Q: The target is the antirestriction protein ArdA from Thermoanaerobacterales.

Target sequence: MHGTIFQLEEKPLRFEEDFACEEDFYEGFVGIIADYVSEDVNKEEEINYFITYLGKYGIIYNSEEQSIVFPEGFKAKYFSERFLKLKKIIEDLIIEEFSTDSTKVWILKNLIEEKYGIYIYHKGSWRTFDEFVRYNLKEGQEYYIGTVLDYHF

Starting minibinder sequence: GRHLSPEERERLEARLHQRFGIDPDEHSANVALAVDFYREHGQQGTDAEQKRRFRSAIAVMLPDFVDRSNAILEVFREAFQ

Backbone model:
């Protein structure tokens, strides 16, 4: 299975050392999340998938700078559908299901702790896109896209 | 349950795409969750119980494909043999 890593930074990337490379993932990401990572990607195609996916949340993409602004209210919009799914599962949950190894409990755990999909490399470390949005993202901040990598798992 | 090898996961993903139109570019993360679910939780109980649990999981992870859940389950069963 394949996923994508996007490097996002708060400043334009200008020098070779500003850009992440495959080797930045050998100690920690490879062997934990992925079997391997690869710079052998169509960067423009991957960016187009990413911005299309985010389009329903109202992001502003600047193609000349390859930068994204996540507008005010993005965090709430991004998590809204998942929040409603979690609420519905909890509303339908009975004590017998909660107190045993049930499908609903398994799903609740894995919707909150997402470990697959898009990863963000930011300020020298990786995290899930969910973690980036939850803990790092400043709404209204311009984020410049650096390296794009494929990862296999 | 046993873990699938990288090659086995790729074959499973390819079969899901070929048979059901589950596009890996759109659904790879949710297919990975379905693999984890099947490995950890989806193989217990009777056939009827497995089908019911798997349908419930697919309704959350791959909702557009829930009507195909029994056929998808058979692909997972074959992959984990």

A: Every structure and outcome here is a computed prediction, and none is an experimental measurement.

Q: What does M61F, in helix 3 of the binder, do?

A: It ranks higher than the start and becomes the incumbent. The methionine rests against the target's W106, while the phenylalanine reaches both W106 and I107. A rigid ring probably covers this hydrophobic stretch of target helix more fully. The binder's A32 also picks up contact with target M1.

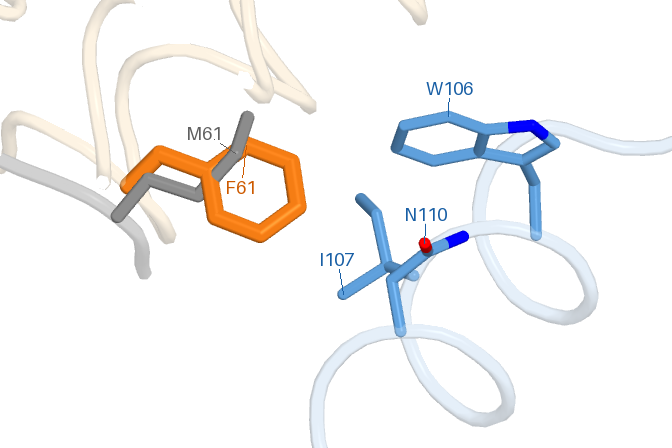
M61F near target W106, I107 and N110, with the old side chain gray, the new one orange and target residues blue. Each close-up shows one of several predicted models, with close polar atoms joined by dashes; the text counts only contacts that most of the models share.

Q: How about A32L/F37W/F61Y, across helices 2 and 3?

A: That variant ranks far lower, so the incumbent stays. Beforehand, binder A32 sits against target M1, Y116 and F153, binder F37 against T103 and W106, and binder F61 against W106 and I107. Afterwards, the binder cannot be placed reliably on the target. Every side chain grows, which suggests crowding, but this variant cannot show which change is responsible.

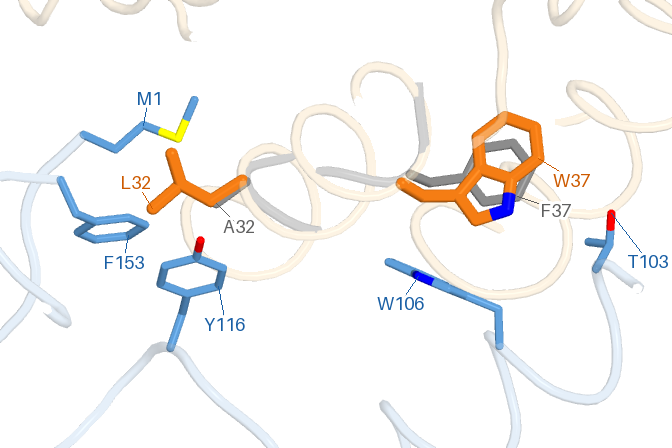
A32L and F37W overlaid on the earlier design's pose, with target M1, T103, W106, Y116 and F153.

Q: D25R reverses a charge in helix 2. How does it fare?

A: Far better in rank, and the change is kept. The aspartate has no lasting contact with the target, whereas the arginine forms a salt bridge with target E46 and lies against Y49. Its length and positive charge appear to suit this acidic site. The gain comes even though binder R9 loses its salt bridge to target D35, and binder E10 its hydrogen bond to the backbone of target M1.

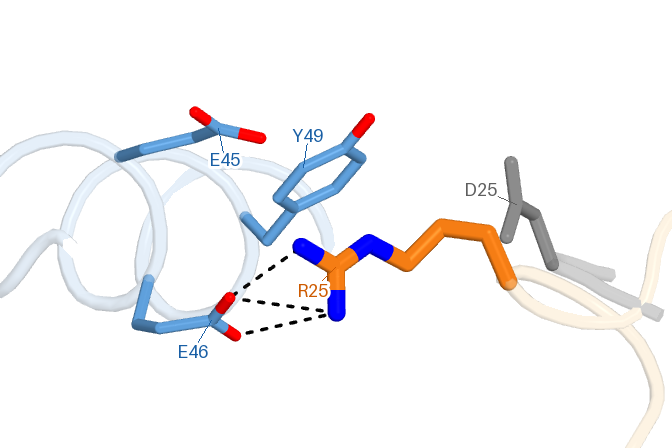
D25R with target E45, E46 and Y49.

Q: And A32G, which removes a methyl group from helix 2?

A: This one ranks better and takes over as incumbent. Where alanine presses on target M1, Y116 and F153, glycine only grazes them. Binder S28 now meets target M1, and binder R9 regains target D35 while losing its hydrogen bond to the F153 backbone. Binder E40 lets go of target W106. Glycine usually costs a helix some stability, but here the extra room may let the helix settle more comfortably on the target.

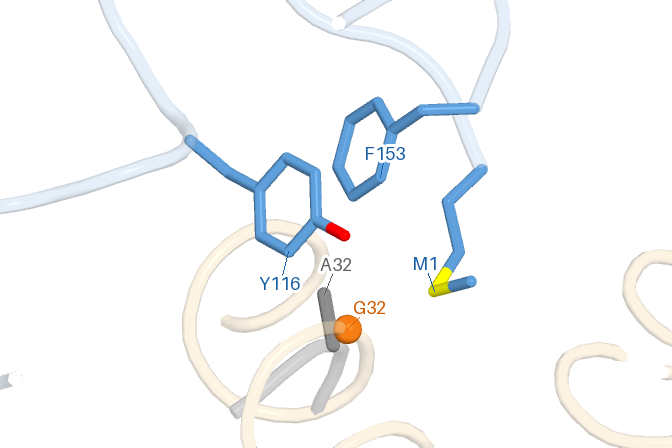
A32G beside target M1, Y116 and F153.

Q: What happens with G32D/F37S/H41F, all in helix 2?

A: It ranks far worse and is dropped. In the incumbent, G32 skims target M1, Y116 and F153, while binder F37 and H41 lean on target T103 and W106. The variant has no trustworthy placement from which to read contacts. A charge in the tight space at position 32 is a plausible cause, as is losing the ring at 37, but the effects are not separated.

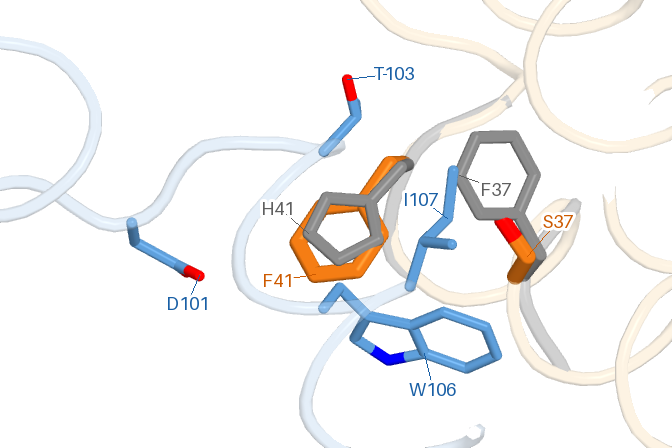
H41F and F37S overlaid on the earlier design's pose, with target D101, T103, W106 and I107.

Q: Where does L33K, in the same helix, land?

A: It ranks lower, so leucine stays. Leucine lies against target N110 and Y116. Lysine trades that for a hydrogen bond to the N110 backbone and a salt bridge with target E114, and binder E40 gains a hydrogen bond to target W106. These polar links may not repay the cost of drawing a charged group partly out of water.

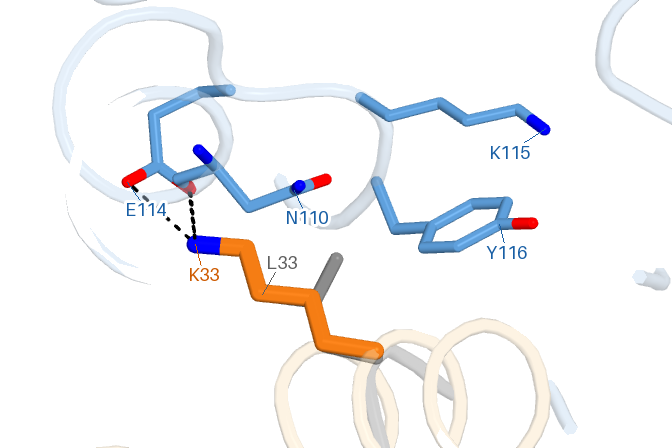
L33K among target N110, E114, K115 and Y116.

Q: What about R9L, in helix 1?

A: The variant ranks worse and is set aside. Arginine runs along target M1 and F153 and pairs its charge with D35, while leucine touches target H152 instead. Binder E40 again gains its hydrogen bond to target W106. Position 9 seems to need both a long nonpolar stem and a positive tip.

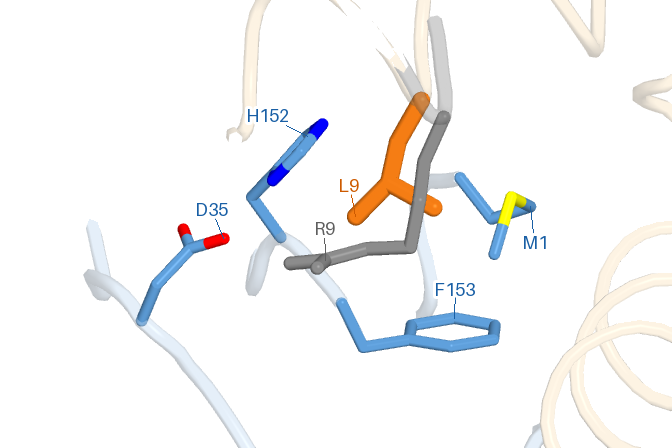
R9L with target M1, D35, H152 and F153.

Q: How does G32V, back in helix 2, compare?

A: It ranks far below the incumbent, which keeps its glycine. The light touch on target M1, Y116 and F153 gives way to a complex with no dependable arrangement. Since valine is the only change, position 32 alone can upset the predicted interface. Lack of space would explain this, along with glycine outranking alanine and the results for the variants carrying leucine or aspartate there.

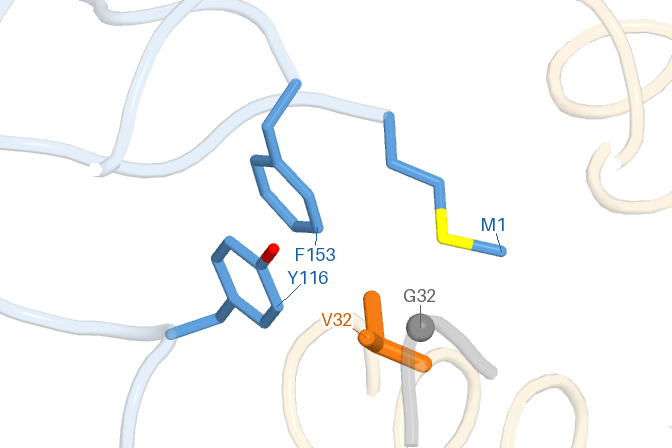
G32V overlaid on the earlier design's pose, with target M1, Y116 and F153.

Q: R9K/E10D keeps both charges in helix 1. What is the result?

A: The pair ranks higher, and both changes carry forward. Like arginine, lysine contacts target M1 and F153 and forms the salt bridge with D35. The shorter aspartate keeps glutamate's packing and hydrogen bond with target H152 but lacks its bond to the M1 backbone. Binder E40 recovers its hydrogen bond to target W106, though that also happens in lower-ranked variants. The contacts do not really explain the gain, and neither change can be credited alone.

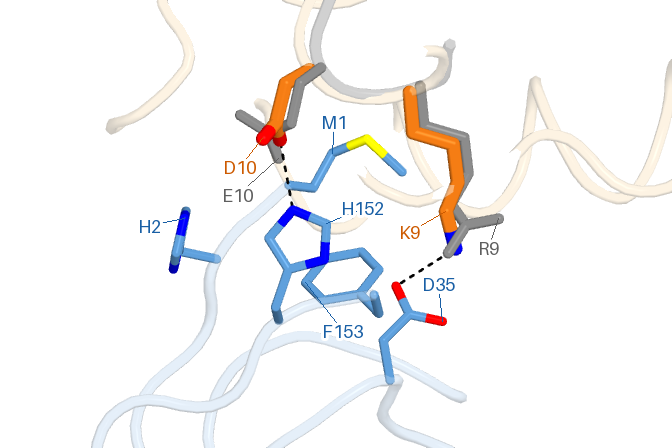
R9K and E10D with target M1, H2, D35, H152 and F153.

Q: What does H41M do in helix 2?

A: It ranks about level, and the incumbent is unchanged. Both side chains rest on target S102 and W106, although binder L33 loses contact with W106 in the variant. This spot apparently has no particular need for histidine's ring.

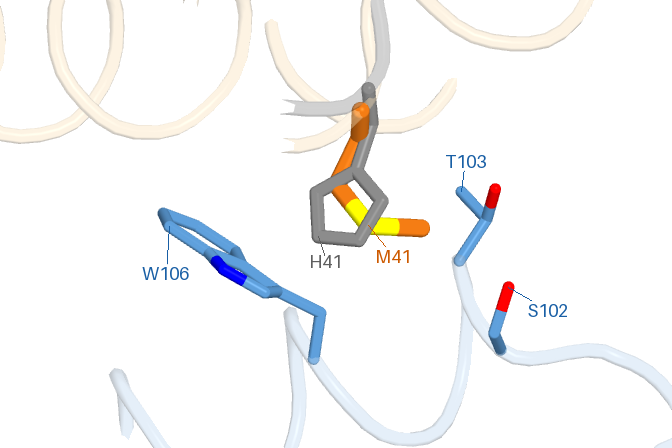
H41M near target S102, T103 and W106.

Q: And F37M, one helical turn away?

A: The rank hardly moves, so phenylalanine remains. Its ring spans target T103, W106 and I107, whereas methionine reaches only W106. Binder D36 also loses its packing on W106, and binder E40 its hydrogen bond there. New hydrogen bonds, from binder H41 to target S102 and binder R53 to target T103, may offset those losses.

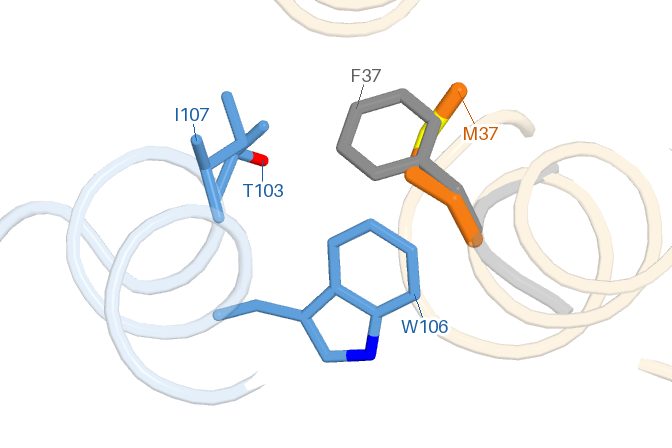
F37M beside target T103, W106 and I107.

Q: How does I22F/S56A/A57V do, with one change in a loop and two in helix 3?

A: It ranks better and becomes the incumbent. At binder position 57, alanine only brushes target I107, while valine sits against W106 and I107. Position 56 stays marginal, with serine skimming target I107 and alanine skimming T103 and I107. Loop position 22 has no persistent target contact either way.

Elsewhere, binder R25 adds a salt bridge with target E45, binder S28 loses its hydrogen bond to the backbone of target H2, and binder L33 and D36 come off target W106. Fuller hydrophobic packing by valine is a reasonable guess at the cause, but no variant isolates it.

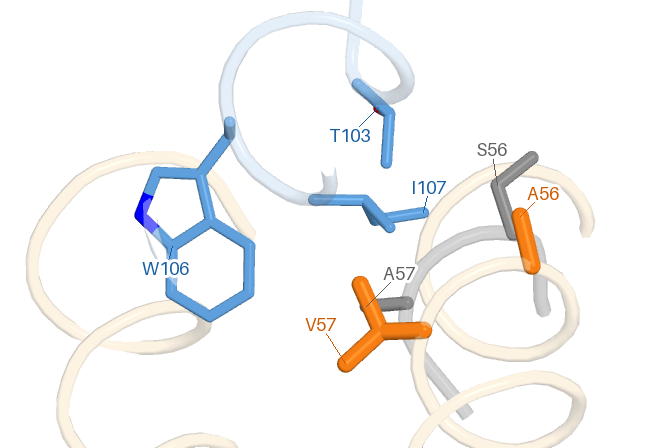
A57V and S56A with target T103, W106 and I107.

Q: What comes of P6A/R25P/E40L, in helices 1 and 2?

A: A lower rank, so none of these is kept. Alanine contacts target D35 as proline does, and leucine settles on target W106, which glutamate scarcely reaches. Proline at 25, however, gives up arginine's salt bridges with target E45 and E46 and its contact with Y49. That loss is the likeliest cause given the D25R result, though the other changes may contribute.

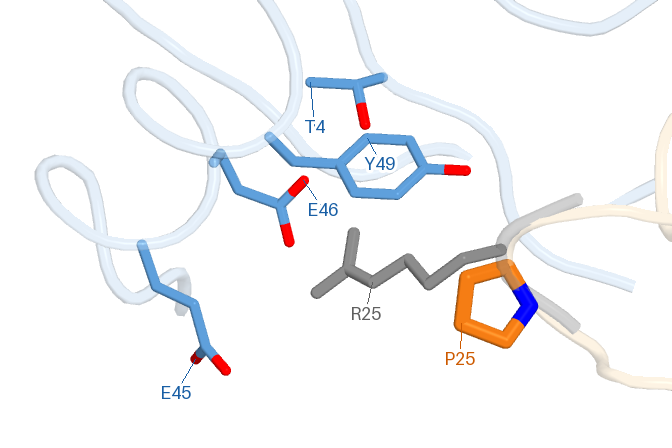
R25P with target T4, E45, E46 and Y49.

Q: And A29P/F76H/E78A, in helices 2 and 4?

A: It ranks much the same, and the incumbent stands. Proline at 29 lies against target Y116 just as alanine does. Binder positions 76 and 78 make no sustained contact with the target before or after, which fits the unchanged rank.

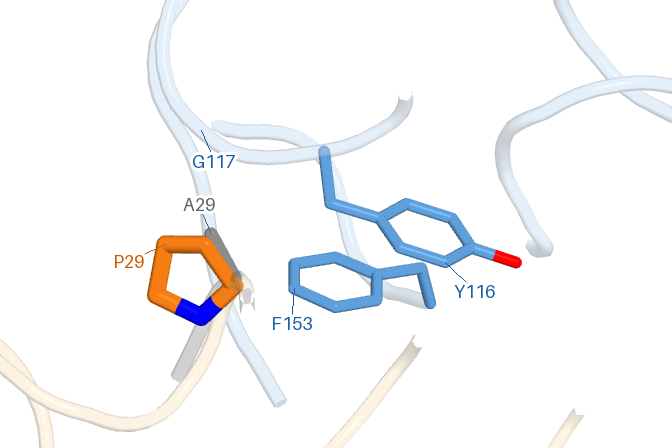
A29P near target Y116, G117 and F153.

Q: What is the effect of L33S, in helix 2?

A: The two designs rank about equally, and leucine is retained. Serine gives up leucine's contacts with target N110 and Y116 and touches W106 instead. Leucine's packing therefore looks dispensable, suggesting that L33K ranks lower because of lysine's own charge or length.

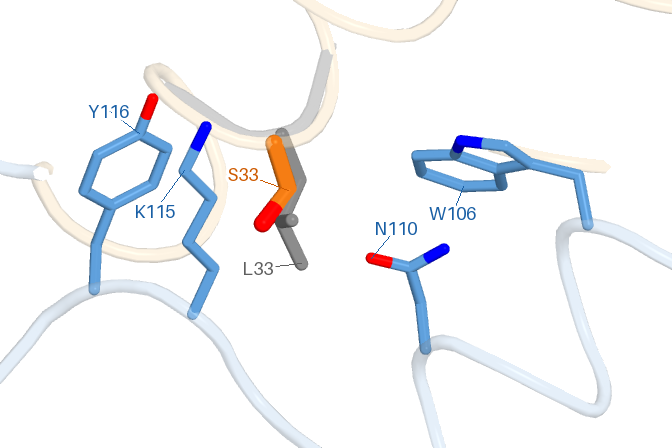
L33S among target W106, N110, K115 and Y116.

Q: How does N70D, in helix 4, turn out?

A: Its rank is essentially unchanged, and it is not adopted. Neither asparagine nor aspartate holds a contact with the target, so the added charge is probably too remote to matter.

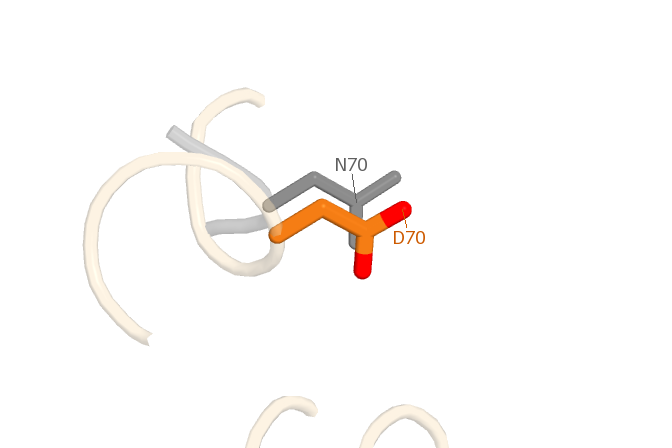
N70D, with no target residue close enough to be drawn.

Q: Which design ranks highest overall?

A: The incumbent carrying R9K/E10D/I22F/D25R/A32G/S56A/A57V/M61F. It ranks far better than the start, and its interface is predicted with confidence.

Final sequence: GRHLSPEEKDRLEARLHQRFGFDPREHSANVGLAVDFYREHGQQGTDAEQKRRFRAVIAVFLPDFVDRSNAILEVFREAFQ

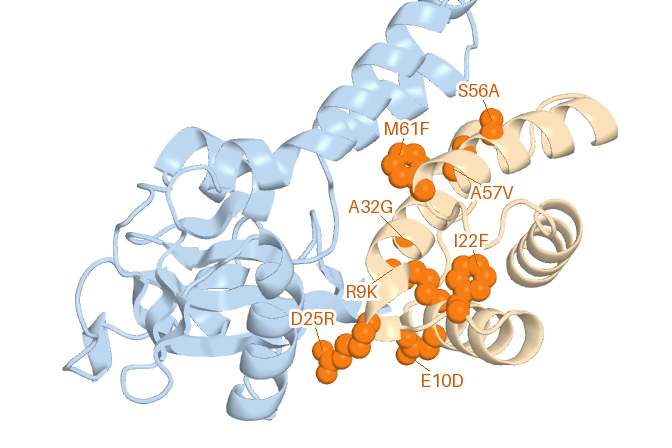
The whole final complex, with the target pale blue, the binder pale orange and side chains that differ from the start as orange spheres.

Q: What does this target want from a binder?

A: The predictions favor hydrophobic cover for the target helix bearing W106, I107 and L111, supplied by binder V57, V60 and an aromatic F61, with F37 and H41 alongside. They also favor long, positive side chains at binder position 25, facing target E45 and E46, and at position 9, facing target D35. In the modelled interface, binder D10 hydrogen-bonds to target H152 and binder D36 engages target K115 and Y116, though no variant tests the need for those acids.

At binder position 32, close to target M1, Y116 and F153, the predictions favor glycine. They tolerate serine at 33 and methionine at either 37 or 41. They disfavor anything larger than alanine at 32, lysine at 33, and giving up the positive charge at 9 or 25.